Side-chain changes in an antibody Fv directed at a bacterial cysteine-rich small domain-containing protein

Target, a cysteine-rich small domain-containing protein: MNYKFNQNKNCEFFPCHKMENTENFNCLFCYCPLYMLGNECGGKYKYTAGGIKDCSDCILPHIKDVGYDHIQKKMMEVIEIVRNEHLKEIGEEDKIISLK

Starting Fv, numbered sequentially along each chain: VH: EVKLVESGGGLVQPGGSLTLSCATSGFTFSDHWFYWVRQTPEKRLEWVAYIIDDGSYKYYSDAVKGRFTISRDNAKNTLFLQMSRLKSEDTAVYYCARDHSDDEEYWGQGTSVTVSS VL: DVVMTQTPLSLPVSLGDQASISCRSSQSAYRPHFVDYLHWYLQKPGQSPKLLIYKADYRASGVPDRFSGSGSGTDFTLKISRVEAEDLGVYFCSQETPKRRITFGGGTKLEIK

Predicted starting complex, target first:
């Protein structure tokens, strides 16, 4: 399905990760949407001395099909964070529910 | 033990050609990306060329593009730099380097290239 | 073209001193994967350069904790908290830029007063 996969071979950094089969390298999630999940993203990460979450060795979001499915499943957690922060800002914390 | 050993340097006239070799051992060569860097007589470090693990992508500095060719033979664990149309500004010590994949990076001891009439 | 400027060019010290070396770049080292691709190397006399710090603040294998890197974007610093004799040599910063290009700074010589 075309909307689930995008490979930009003209990118000046392509391939930007070491992966065994570059034909399956998905660029759709170049900036991983799960970054704000911190340690709960399910990917490979470490922290710099300055506390920056470093995803430069993570290939999970780039794996064709497997990475797409993982991100789709985890996006509910991202949505919950944003929704709950907004509800707190507008004084409607009573609408905050656990989605899992 | 990880080893990288450059060879093939020497004295050459302007317009001449040389091929440098980088023999490696102590690791799985085909898993790694490599580059060539040269150190000028003024001790400046200049990147020359870069090659990924299967050789399908190669990158060159503007100073050598069109004159130098980087290549690798994964069966022989060897990296190459074919140099042509050499100029006096190509005079340097040439190092091969295994790009770091974690907290380690390895450079060879270098091979000297002198381009002089 | 990317220009990497190191200051100072020469840094005379006494053993036990703190040392600080600056690297400035005309192009941000920041990459889409949320880290700066700026590295530091030490070249001791008669040796090839060796990786010291990678991605701005990670210490390479075997590098003592008296070495630390900091900075982001275009301005980076290498600090040595207590200089020892084995630290003497020339320090280079480098940046990986688009199309896998690598640019090195001009070097900083750390030497005894």
């Amino acid at each position: 399905m075309n909307y689930k996969f995008n490979q930009n071979k003209n990118c000046e950094f392509f391939p930007c990760h070491k992966m065994e089969n570059t034909e399956n390298f998905n660029c759709l999630f170049c900036y991983c949407p799960l970054y704000m999940l911190g340690n709960e993203c399910g990917g490979k990460y470490k922290y710099t001395a300055g506390g920056i979450k470093d995803c430069s060795d993570c290939i999970l979001p780039h794996i064709k099909d497997v990475g797409y499915d993982h991100i789709q499943k985890k996006m509910m957690e991202v949505i919950e964070i944003v929704r709950n922060e907004h509800l707190k800002e507008i004084g409607e914390e009573d609408k905050i529910i656990s989605l899992k | 033990e990880v080893k990288l050993v450059e060879s093939g340097g020497g004295l050459v006239q302007p317009g001449g050609s040389l091929t440098l070799s980088c023999a490696t051992s102590g690791f799985t060569f085909s898993d790694h990306w490599f580059y060539w860097v040269r150190q000028t007589p003024e001790k400046r470090l200049e990147w020359v060329a870069y090659i990924i693990d299967d050789g399908s992508y190669k990158y060159y500095s503007d100073a050598v593009k069109g004159r130098f060719t980087i290549s690798r033979d994964n069966a022989k664990n060897t990296l190459f730099l074919q140099m042509s149309r050499l100029k006096s500004e190509d005079t340097a010590v040439y190092y091969c380097a295994r790009d770091h994949s974690d907290d380690e990076e390895y450079w060879g001891q270098g091979t000297s290239v002198t381009v002089s009439s | 073209d990317v220009v990497m400027t190191q200051t100072p060019l020469s840094l005379p010290v006494s053993l036990g001193d703190q040392a600080s070396i600056s690297c400035r770049s005309s192009q941000s080292a920041y990459r889409p994967h949320f880290v700066d691709y700026l590295h530091w190397y030490l070249q001791k006399p008669g040796q090839s350069p060796k990786l010291l710090i990678y991605k701005a603040d990670y210490r390479a294998s075997g590098v003592p904790d008296r070495f630390s890197g900091s900075g982001s974007g275009t301005d980076f610093t290498l600090k040595i908290s207590r200089v020892e004799a084995e630290d003497l040599g020339v320090y280079f910063c480098s940046q990986e830029t688009p199309k896998r290009r690598i640019t090195f700074g001009g070097g900083t010589k750390l030497e005894i007063k």

All structures and binding effects were predicted by computer rather than measured.

(1) In simulations of the complex, the VH D31S variant was predicted to bind about as favorably as the starting Fv, which remained the reference. Neither Asp nor Ser at this CDR-H1 position made a stable contact with the target.

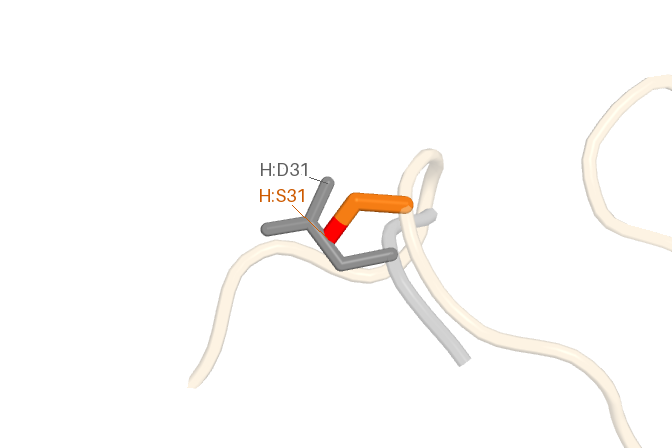
VH D31S, with no target residue near enough to draw; close-ups show old side chains in gray, new ones in orange and target residues in blue. Throughout, dashed lines are the polar contacts of just the one model drawn; a bond that most other predictions lack is treated as absent in the text.

(2) The model suggested that VL K99R left affinity where it was, and the change was not kept. Both CDR-L3 residues packed against target Glu12 and shared a backbone-to-backbone hydrogen bond with it, which requires no particular side chain.

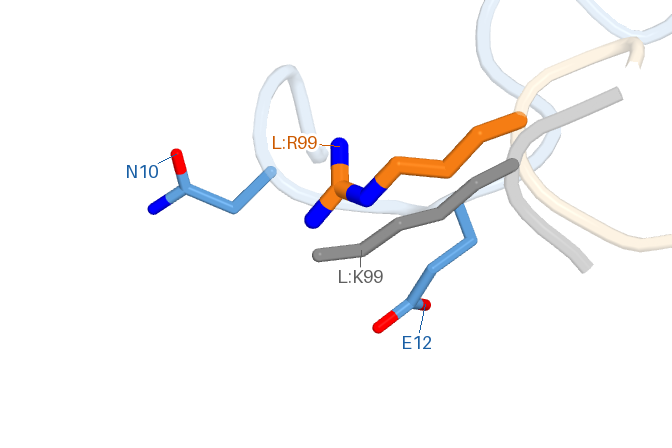
VL K99R with target Asn10 and Glu12.

(3) For VH I52A with VL Y58E, predicted binding deteriorated, and the pair was discarded. VH Ile52 (CDR-H2) had rested on target Pro15, while VL Tyr58 (CDR-L2) had packed against target Lys46, Thr48 and Asp54 and hydrogen-bonded to Asp54. The variant could not be placed reliably, so lost packing and repulsion from Asp54 were only possible explanations.

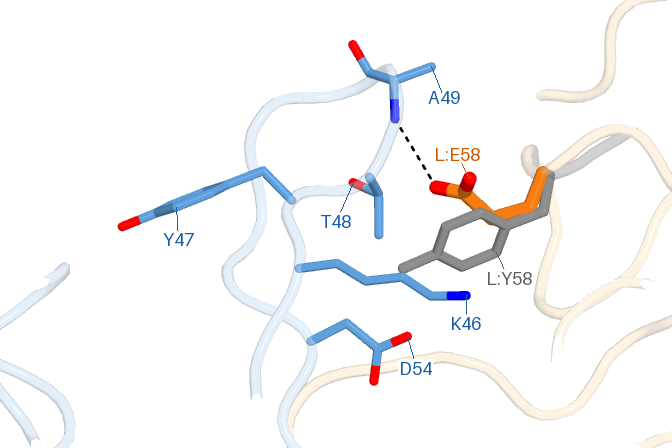
VL Y58E with target Lys46, Tyr47, Thr48, Ala49 and Asp54.

(4) According to the prediction, VH S101L with VL R31Y bound much like the reference, which was retained. VL Tyr31 (CDR-L1) lay against target Phe13 as Arg had, and VH position 101 (CDR-H3) still only grazed target Lys18. VH Asp99 and His100 gained polar contacts with Lys18, while VH Tyr57 left target Pro15.

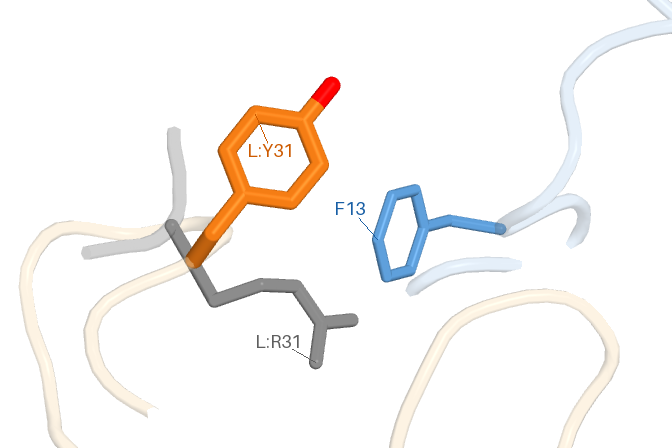
VL R31Y with target Phe13.

(5) In simulations, a variant combining VH D31S and S56A with VL P32H and D57E was predicted to bind more favorably and became the reference. VH Ser31 and Ala56 (CDR-H2) newly brushed target Glu20 and Thr22, respectively. VL His32 (CDR-L1) packed on target Tyr31 as Pro had. VL Glu57 (CDR-L2) kept the contact with target Thr48 and the hydrogen bond to the Ala49 backbone, but lost the one to Gly50. VH Asp99 gained a salt bridge to target Lys18, as it had without benefit in variant 4. No single change could be credited.

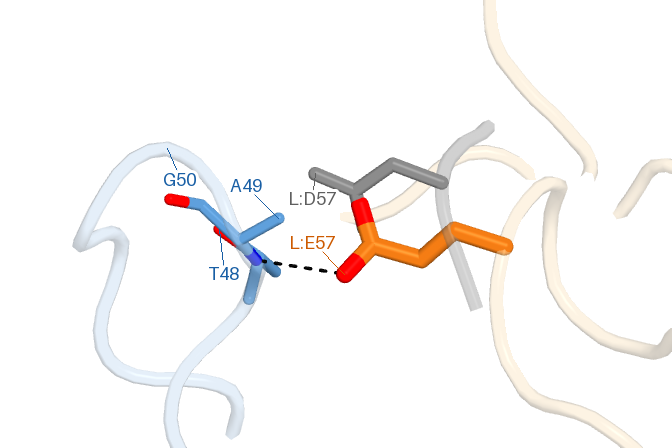
VL D57E with target Thr48, Ala49 and Gly50.

(6) The model suggested that VL R100G lowered affinity, and Arg was retained. This CDR-L3 residue touched target Glu12 and Pro15 only lightly in the reference, and Gly made no lasting contact. Such light contacts hardly explained the loss, although Arg had hydrogen-bonded to the target backbone in the starting complex, and Gly may have loosened the loop.

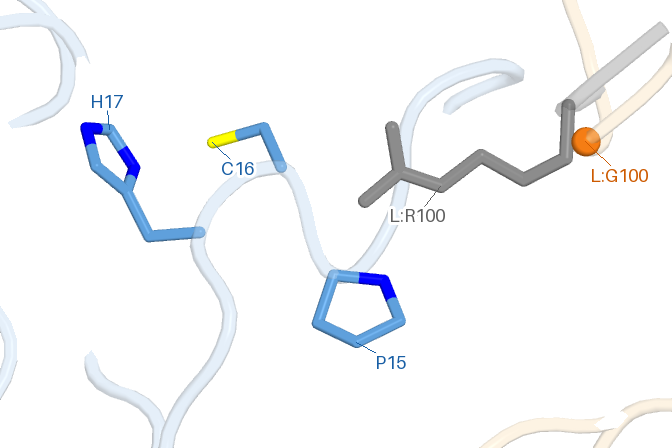
VL R100G with target Pro15, Cys16 and His17.

(7) For VL P98G, predicted binding held steady, and the reference stood. Pro in CDR-L3 had packed against target Glu12 and Phe13, which Gly merely skimmed. A regained hydrogen bond from VL Arg100 to the Phe13 backbone may have compensated.

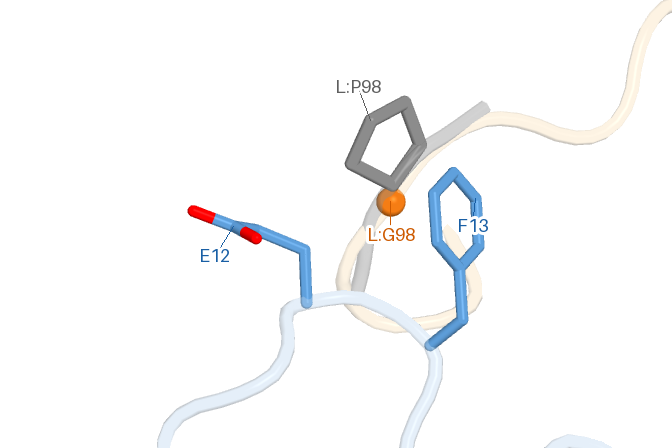
VL P98G with target Glu12 and Phe13.

(8) According to the prediction, VH D53A bound better than the reference and replaced it. Asp in CDR-H2 had made only marginal contact with target Met19 and Glu20, whereas Ala packed against Glu20. VH Ser31 also settled against Glu20, and VH Asp54 hydrogen-bonded to target Thr22. Removing a negative charge near Glu20 probably allowed this closer approach.

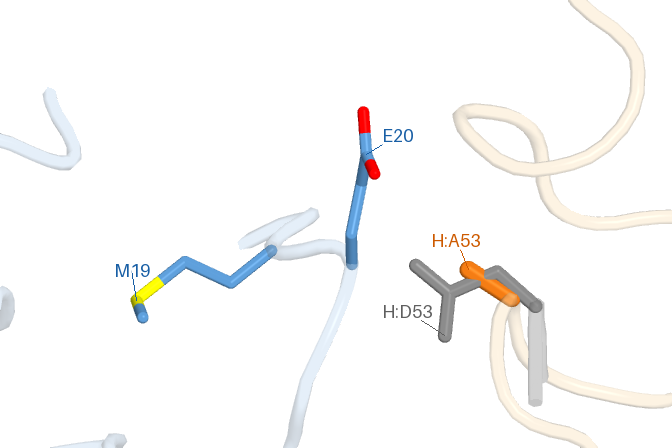
VH D53A with target Met19 and Glu20.

(9) In simulations, VH I52T with VH H100I was predicted to bind more favorably than the reference, and both changes were carried forward. The smaller, polar Thr52 packed against target Thr22, where Ile had lain on Pro15. Ile100 (CDR-H3) preserved the backbone hydrogen bond to target Lys18. VH Tyr57 returned to Pro15, VH Trp33 hydrogen-bonded to the target Met19 backbone, and VH Asp103 formed a salt bridge with target Lys46. The gain may have reflected this wider adjustment and could not be assigned to either change.

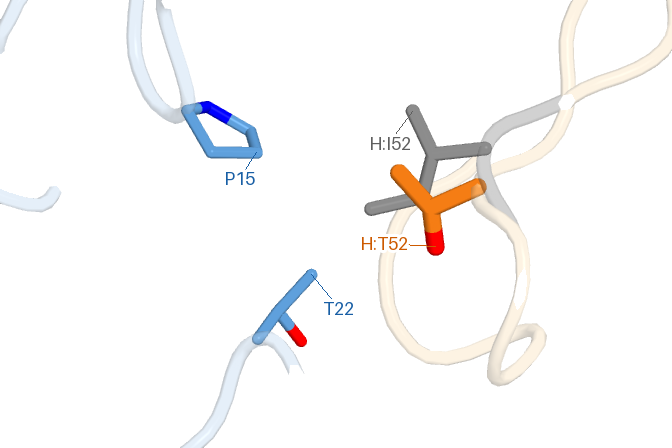
VH I52T with target Pro15 and Thr22.

(10) The model suggested that VH T52D with VL Y58R lowered affinity, and neither was kept. VH Asp52 hydrogen-bonded to target Thr22 instead of packing on it, while VH Asp54 lost its contacts there. VL Arg58 replaced the Tyr hydrogen bond to target Asp54 with a salt bridge, but brought a positive charge close to target Lys46. Either that repulsion or the disruption at Thr22 could have been responsible.

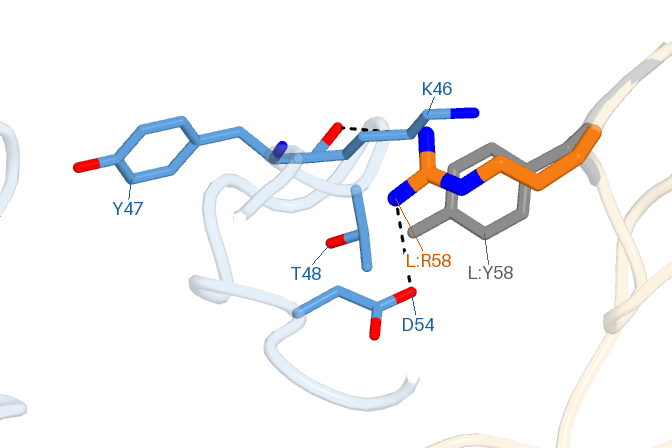
VL Y58R with target Lys46, Tyr47, Thr48 and Asp54.

(11) For VH W33H and A53N with VL D36A and P98A, predicted binding deteriorated, and the set was dropped. VH His33 (CDR-H1) still met target Lys18 but lacked the Trp contacts with Pro15 and the Met19 backbone. VH Asn53 traded packing on target Glu20 for hydrogen bonds to the Met19 and Glu20 backbone, and VH Ser31 lost its hold on Glu20. VL position 36 (CDR-L1) remained out of contact, and VL Ala98 packed as Pro had. Loss of the large indole ring was a plausible cause but was not tested alone.

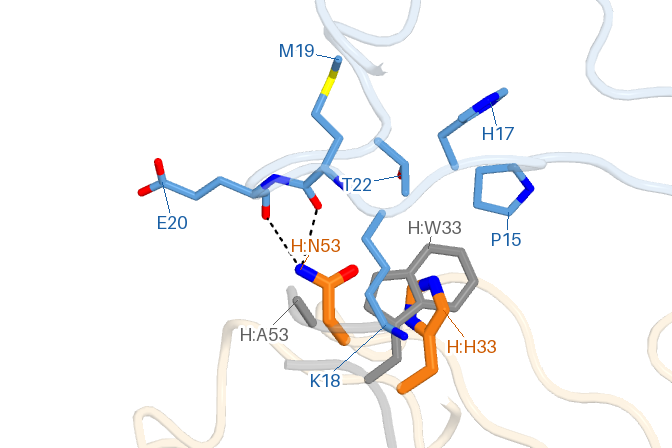
VH W33H and A53N with target Pro15, His17, Lys18, Met19, Glu20 and Thr22.

(12) According to the prediction, VL R31H bound about as well as the reference and was not adopted. His packed on target Phe13, as Arg and Tyr had, suggesting that this contact depended on side-chain surface more than charge.

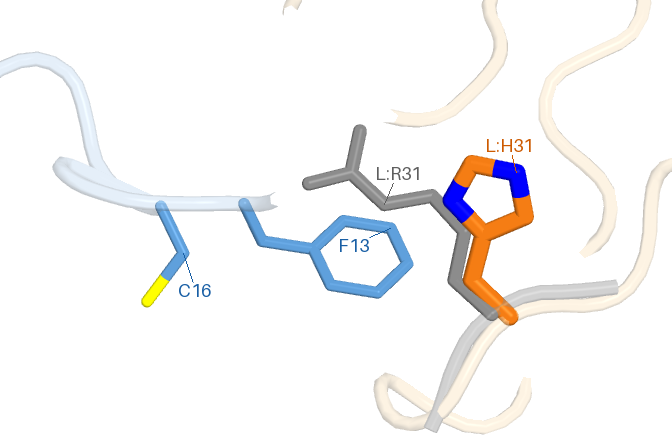
VL R31H with target Phe13 and Cys16.

(13) In simulations, the VL H32P reversion was predicted to bind about as favorably as the reference, which kept His. Pro retained the contact with target Phe13 but not Tyr31, which neighboring VL His33 picked up. His32 therefore appeared dispensable in this background.

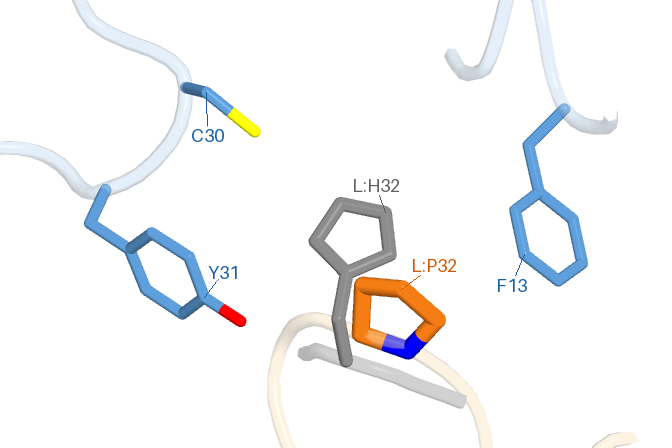
VL H32P with target Phe13, Cys30 and Tyr31.

(14) The model suggested that VH A53S left affinity essentially unchanged, so Ala remained. Ser still packed on target Glu20 and added hydrogen bonds to the Met19 and Glu20 backbone, but VH Trp33 lost its bond to Met19. Either small, uncharged residue seemed to suit the site.

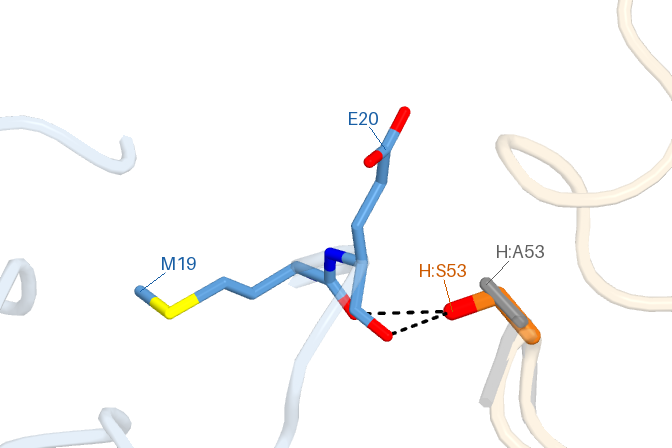
VH A53S with target Met19 and Glu20.

(15) For VL H32Q, predicted binding held steady, and the change was set aside. His had packed against target Phe13 and Tyr31, whereas Gln only brushed Cys30 and Tyr31, again suggesting a permissive position.

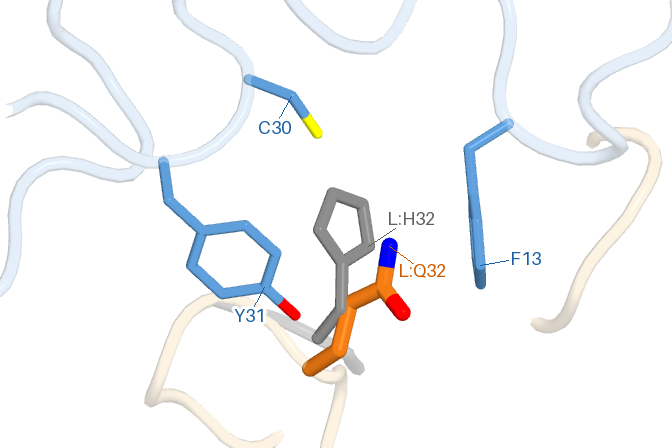
VL H32Q with target Phe13, Cys30 and Tyr31.

(16) According to the prediction, VH Y57M and Y59W with VL P98F and R100W bound much like the reference and were not adopted. In CDR-H2, Met57 kept target Phe14 and Thr22 but lost Pro15, on which Trp59 now packed in place of the Tyr hydrogen bond to the Phe14 backbone. VL Phe98 contacted target Glu12 and Phe13 as Pro had. VL Trp100 lost the hydrogen bond to the Phe13 backbone, kept the one to Pro15, and packed on target Cys16 and Lys18. Gains and losses may have canceled.

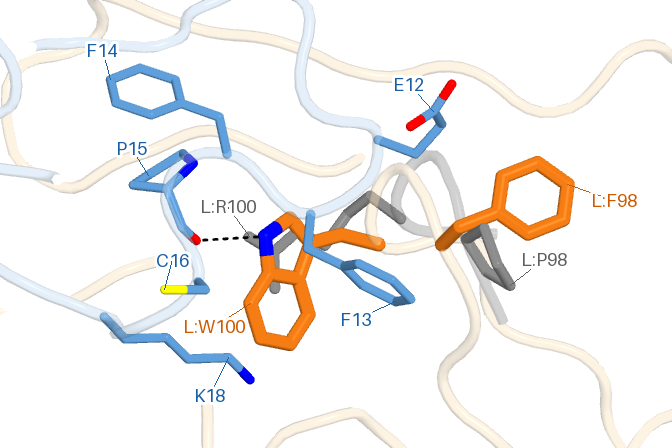
VL R100W and P98F with target Glu12, Phe13, Phe14, Pro15, Cys16 and Lys18.

Variant 9 was the best overall, carrying VH D31S, I52T, D53A, S56A and H100I with VL P32H and D57E. It was predicted to bind far better than the starting Fv, with moderate confidence in the modelled interface.

Final Fv: VH: EVKLVESGGGLVQPGGSLTLSCATSGFTFSSHWFYWVRQTPEKRLEWVAYITADGAYKYYSDAVKGRFTISRDNAKNTLFLQMSRLKSEDTAVYYCARDISDDEEYWGQGTSVTVSS VL: DVVMTQTPLSLPVSLGDQASISCRSSQSAYRHHFVDYLHWYLQKPGQSPKLLIYKAEYRASGVPDRFSGSGSGTDFTLKISRVEAEDLGVYFCSQETPKRRITFGGGTKLEIK

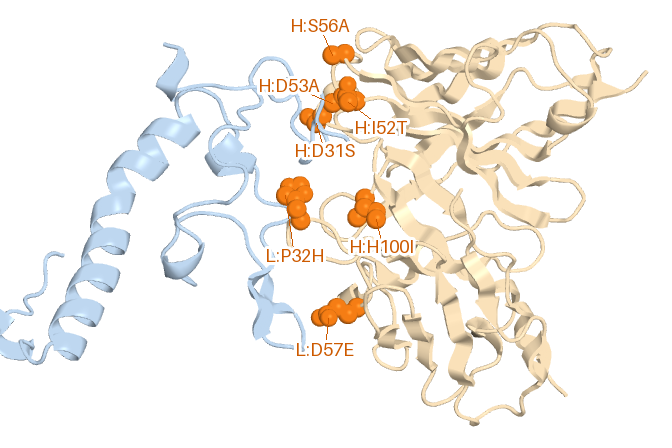
The final complex, with the target in pale blue, the Fv in pale orange and side chains that differ from the start as orange spheres.

Along the target loop from Glu12 to Thr22, the predictions favored a small, uncharged residue (Ala or Ser) at VH 53 facing Glu20, the only single change that improved predicted binding. The best model also placed VH Ser31 against Glu20, VH Thr52 and Asp54 against Thr22, and aromatic VH Trp33 and Tyr57 over Pro15. At VL 100, it used a long side chain able to hydrogen-bond to the target backbone.

Elsewhere, acidic VH Asp99, Asp102 and Asp103 paired with target Lys18, Lys44 and Lys46, respectively, and VL Lys55 with target Asp57, although none of these was varied. Neutral VL Tyr58 contacted both target Lys46 and Asp54. VL 31, 32, 98 and 99 tolerated the substitutions tried. The predictions argued against Asp at VH 53 and Gly at VL 100 and, less firmly because other changes accompanied them, against a charge at VL 58, Ala or Asp at VH 52, and His at VH 33.